# Nanobody changes against a Flavobacteriales phage portal protein

The target is a phage portal protein from Flavobacteriales.

Target sequence: MGLFNFFRKKAKASDDDTDNFMARMEAMVAQIREAEGTHDDELPNHQGEYGFSTDNPILLTSVSESRKYLDKLIYIKPGSSQYRWERTGAVRSNIVSTPIDQYNLLDADFNVVTTIYIWPYNKVNSKKVPEGFGLMDVD

Starting nanobody sequence: EVQLVESGGGLVQPGRSLTLSCAASGFTFSSYALGWYRQAPGKQRELVAAILSTVSDYADSVKGRFTISRDNAKNSIYLQMNSLRPEDTALYYCAAGDLTSNPKLYWGQGTQVTVSS

All structures and shifts in binding described here are computed predictions, not laboratory measurements.

## S101Y

The binder is modified through S101Y, at a CDR3 serine with no consistent target contact, and its predicted affinity holds steady. The tyrosine rests against target R67, but that contact appears to add little. The starting design remains the parent sequence.

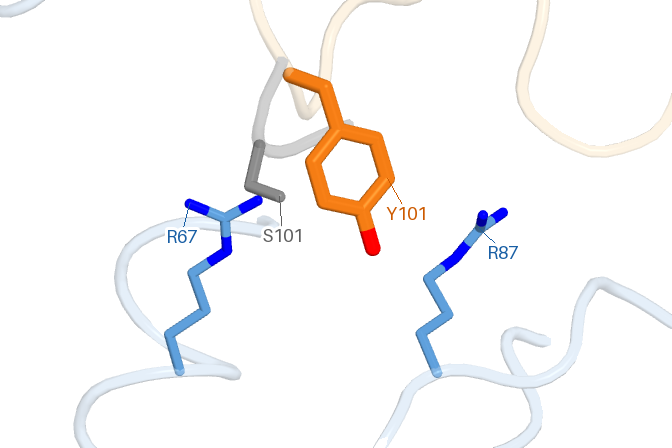
S101Y beside target R67 and R87, with the old binder overlaid on the new pose, the old side chain gray, the new one orange and target residues blue. Each close-up shows one of several predicted models, with close polar atoms joined by dashes; the description keeps to bonds found in a majority of the models.

## L99R/T100Y

In CDR3, L99 touches target M25, while T100 has no regular partner. Mutant L99R/T100Y behaves as a greatly improved binder in the prediction and becomes the parent sequence.

R99 keeps the M25 contact and reaches target V29, V63 and Y121, hydrogen-bonding to the last. Y100 lies against target V63, R87 and D101, with a hydrogen bond to D101 and another from its backbone to target R67. Longer side chains combining nonpolar surface with polar tips probably let the loop span more of the target, though neither change can be credited alone.

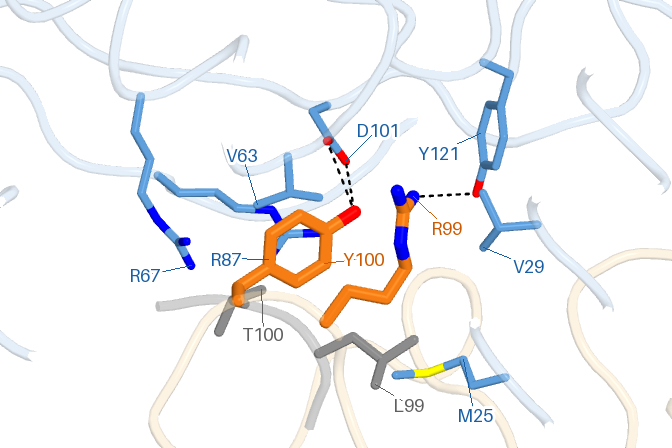
L99R/T100Y among target M25, V29, V63, R67, R87, D101 and Y121, with the old binder overlaid on the new pose.

## L52F

L52 in CDR2 meets the target's helical residues M28, V29 and I32. Predicted binding after L52F is stronger. Phenylalanine retains these partners and adds target P99 and Y121, which suggests that the ring fills a hydrophobic space between the helix and nearby loops. The change is carried forward.

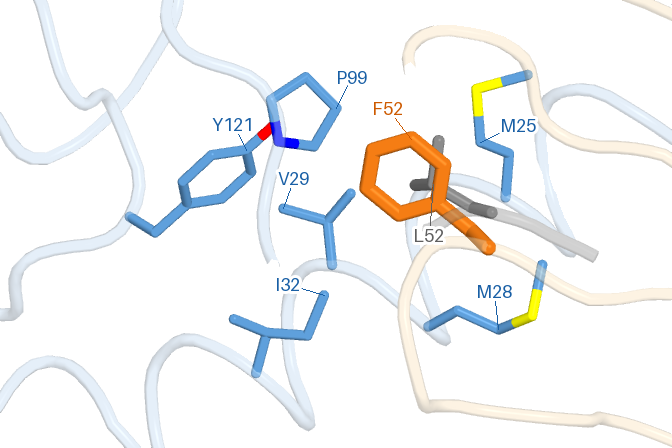
L52F with target M25, M28, V29, I32, P99 and Y121.

## L105S

L105 in CDR3 lies against target D17, T18 and F21. Modelled in complex with the target, the L105S mutant seems no different as a binder. Serine keeps only T18, to which it hydrogen-bonds. Elsewhere, binder A95 gains contact with target F21 as binder L47 loses it. The new bond and these shifts may offset the lost leucine surface. The parent sequence keeps L105.

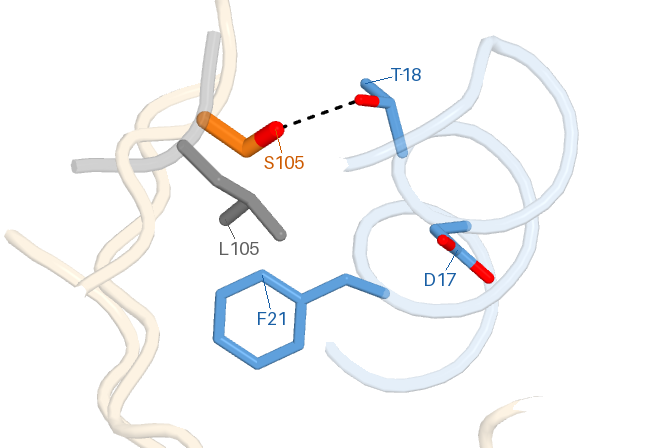
L105S with target D17, T18 and F21.

## S53V

S53 in CDR2 touches target T98 and hydrogen-bonds to the backbone of target S97. With S53V, computed affinity stays about level. Valine gives up the bond and contacts target I32 and T98, while binder F52 loses target P99. This looks like an even trade of polar for nonpolar contact, and S53 stays.

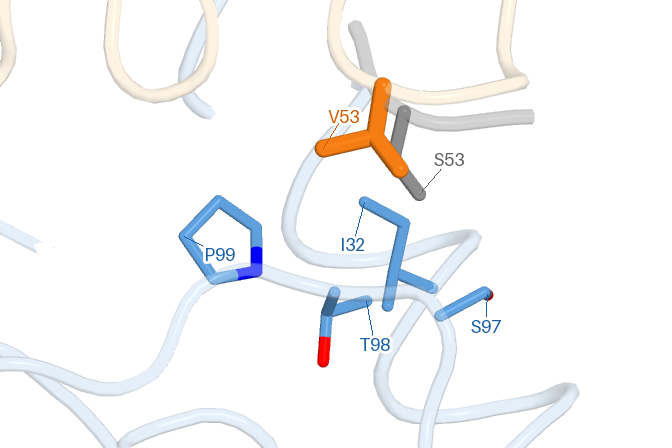
S53V with target I32, S97, T98 and P99.

## S30L

S30 in CDR1 only grazes target R92 and P99. Mutant S30L is predicted to be an improved binder. Leucine settles against target A90, V91 and R92, at the end of a strand, probably burying surface that serine is too short to cover. L30 joins the parent sequence.

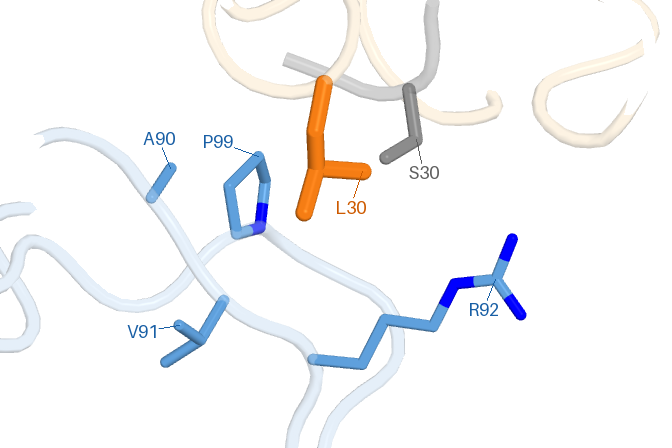
S30L with target A90, V91, R92 and P99.

## A50L

A50 in CDR2 makes marginal contact with target F21 and M28. Modelled binding after A50L is much the same. Leucine engages target F21, R24 and M28, and binder F52 gains target M25. However, binder L47 loses its packing against F21, as does binder D57 against R24. The larger residue may simply take over its neighbours' contacts, and it is not kept.

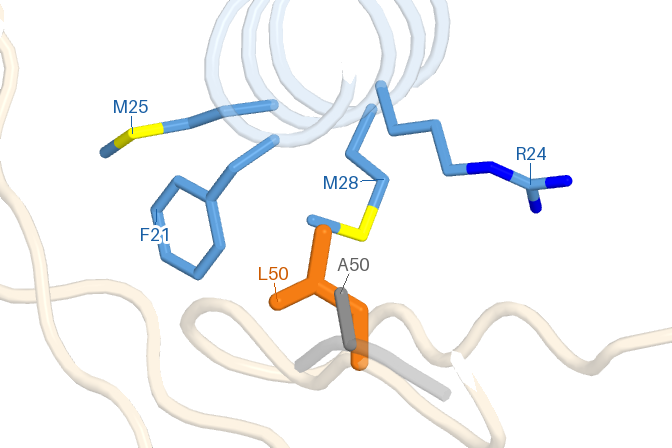
A50L with target F21, R24, M25 and M28.

## A33I

A33 in CDR1 sits against target F21 and M25. In the modelled complex, the A33I mutant appears to be a weaker binder. Isoleucine touches the same residues, while contacts shift around it: binder A50 gains target M28, binder Y37 loses packing with target D17, and binder R99 parts from target V29 and R33. A branched side chain probably crowds a spot that alanine already fills. A33 is retained.

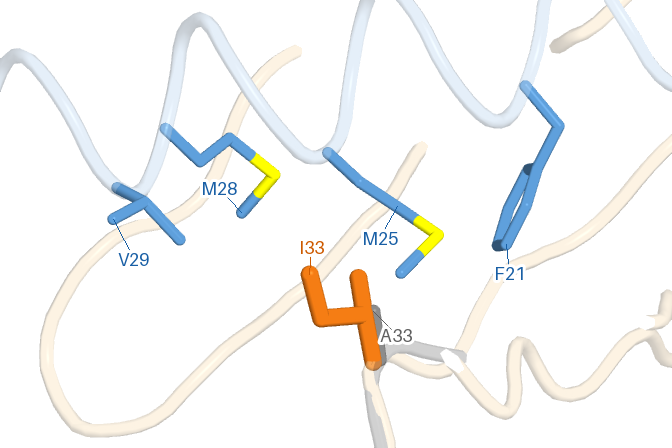
A33I with target F21, M25, M28 and V29.

## S56Y/R99F

S56 in CDR2 brushes target M28. In the current parent sequence, CDR3 residue R99 contacts target M25, V29 and V63 and forms a salt bridge with E26, although it also lies near the target's positively charged R33. When the binder is modified through S56Y/R99F, its predicted affinity falls sharply.

Y56 finds no lasting partner. F99 touches target M22, M25 and E26, without the salt bridge or the reach to V29 and V63. Binder Y37 also loses target D17, and binder L47 loses target F21. Removing arginine is a plausible cause, but its effect is not separated from that of S56Y. Neither change is kept.

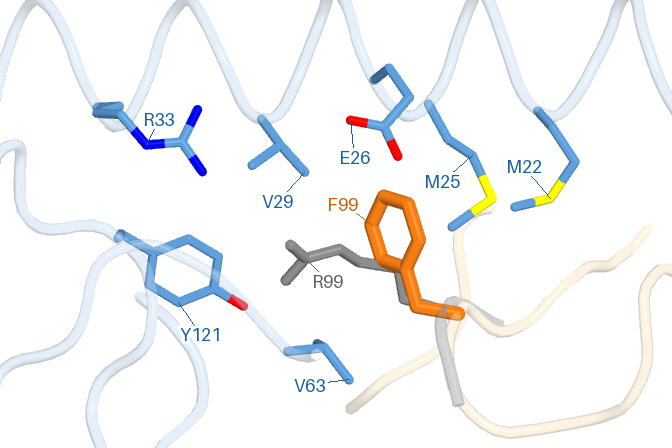
R99F with target M22, M25, E26, V29, R33, V63 and Y121.

## S56T

This change replaces only CDR2 residue S56, on the fringe of target M28. Mutant S56T is computed to be roughly equivalent to the parent sequence. Threonine makes the same glancing contact, with small rearrangements elsewhere, so its extra methyl group seems to have little to engage. S56 stays.

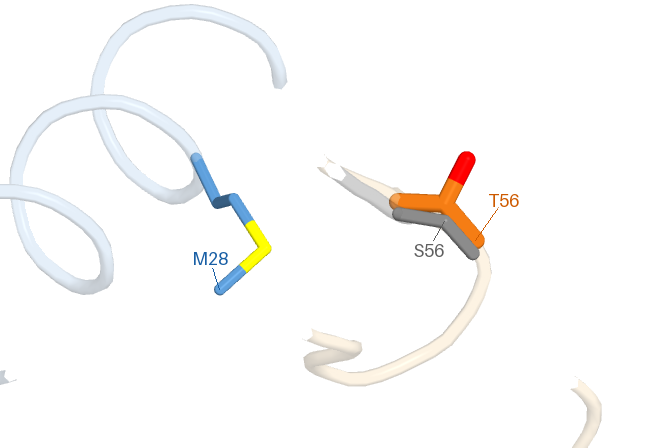
S56T beside target M28.

## A33V/G35F

In CDR1, A33 contacts target F21 and M25, and G35 lies just within reach of F21. Predicted binding after A33V/G35F is much weaker. V33 holds only M25, while F35 presses against target F21 and R24. Framework residues Y37 and L47 both lose F21, and Y37 loses its hydrogen bond to the backbone of target D17.

Added bulk probably displaces the target helix from the framework. That agrees with A33I, though the share of each change is unknown. The parent sequence is unchanged.

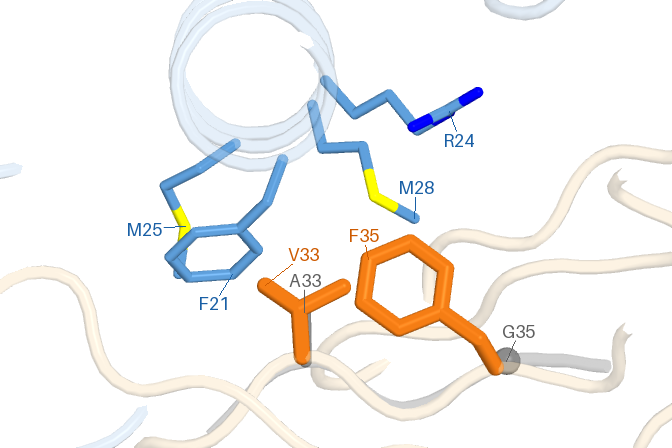
A33V/G35F with target F21, R24, M25 and M28.

## Y100W

Y100 in CDR3 contacts target V63, R87 and D101 and hydrogen-bonds to D101 and R67. The Y100W mutant, modelled on the target, seems to bind about equally well. Tryptophan preserves the V63 and R87 contacts and the backbone bond to R67, but exchanges D101 for target Y103. Binder P103 loses target M22. The D101 bond thus appears dispensable when another large aromatic fills the site. Y100 is retained.

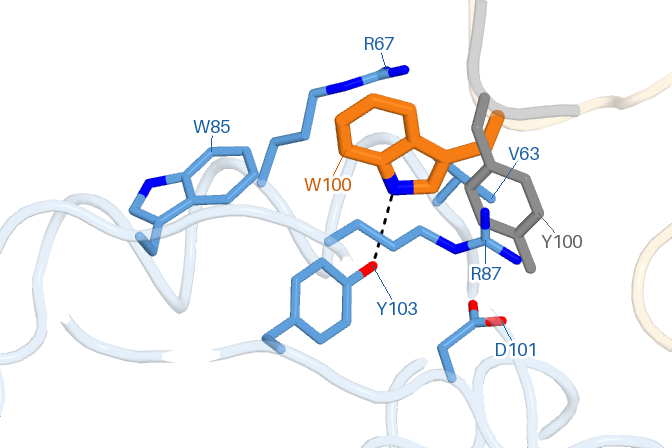
Y100W with target V63, R67, W85, R87, D101 and Y103.

## P103M

P103M changes a CDR3 proline that touches target M22, and expected affinity holds steady. Methionine meets the same residue and finds no new partner, which may be why its length brings no benefit. The parent sequence keeps P103.

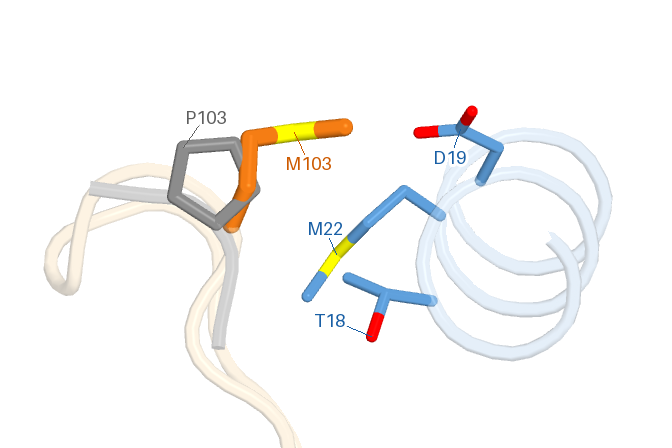
P103M with target T18, D19 and M22.

## L30G/S101L

L30 in CDR1 covers target A90, V91 and R92, while S101 in CDR3 skims target R67. Mutant L30G/S101L behaves as a compromised binder in the prediction. Glycine leaves only a faint contact with target P99, L101 hardly engages R67, and binder Y100 loses its backbone bond to R67. Given the gain from S30L, losing L30 is the likelier cause, although S101L may contribute. Both changes are dropped.

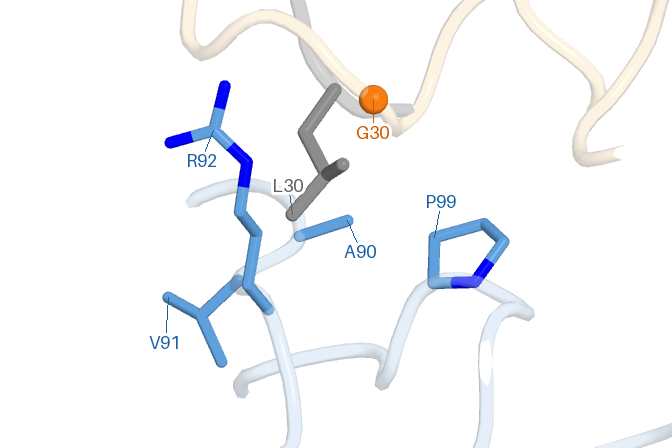
L30G with target A90, V91, R92 and P99.

## S53A/D57R

In CDR2, S53 now has only light contact with target I32, S97, T98 and P99. Binder D57 lies against target R24 and M28 and forms a salt bridge with R24. Computed binding after S53A/D57R is about the same.

A53 touches T98, and R57 stays against R24 and M28 while hydrogen-bonding to target Q31. These contacts may compensate for the lost salt bridge, but they do not fully explain why reversing the charge beside R24 is tolerated. Neither change is carried forward.

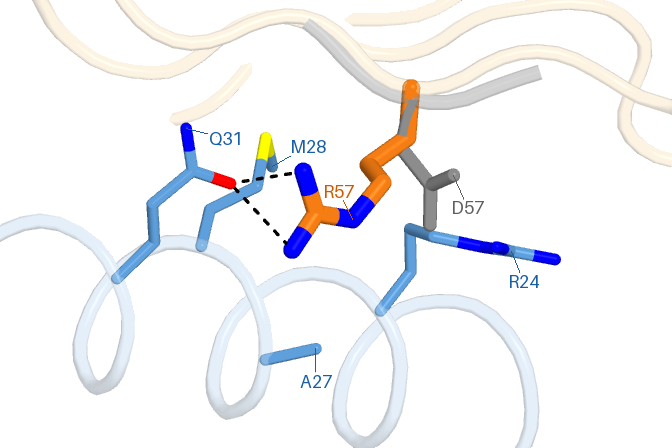
D57R with target R24, A27, M28 and Q31.

## S30L/L52F/L99R/T100Y

The best design overall carries S30L/L52F/L99R/T100Y. It is predicted to bind far better than the starting nanobody, and its interface is modelled with confidence.

Final sequence: EVQLVESGGGLVQPGRSLTLSCAASGFTFLSYALGWYRQAPGKQRELVAAIFSTVSDYADSVKGRFTISRDNAKNSIYLQMNSLRPEDTALYYCAAGDRYSNPKLYWGQGTQVTVSS

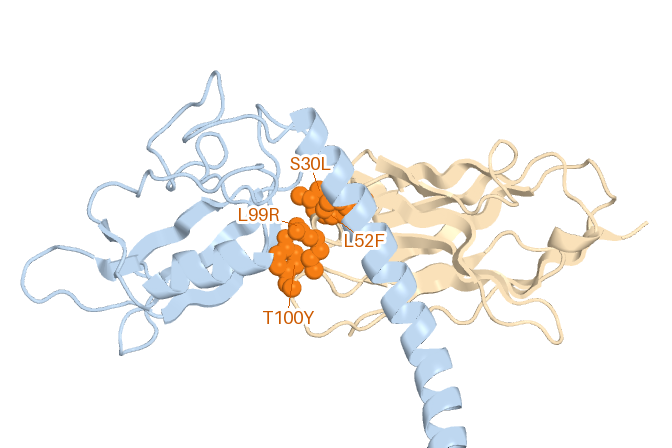
The whole final complex, with the target pale blue, the binder pale orange and the side chains that differ from the start as orange spheres.

## What this target wants from a binder

The predictions favor a binder that cradles the target's helical stretch from D17 to I32 and reaches onto the neighbouring strands and loops. That reach comes from leucine at binder position 30, against target A90 to R92, and phenylalanine at 52, between the helix and target P99 and Y121. In CDR3, they favor arginine at 99, near target M25 and E26, together with tyrosine or tryptophan at 100, against target V63 and R87.

Around target F21, small residues at binder positions 33 and 35 appear to leave room for framework Y37, R45 and L47 to meet the helix. The predictions argue against bulk at 33, alone or together with 35, and against the paired changes that remove L30 or R99. The single changes at 50, 53, 56, 101, 103 and 105, like the S53A/D57R pair, make little predicted difference, so a new contact alone is not a reason to expect tighter binding.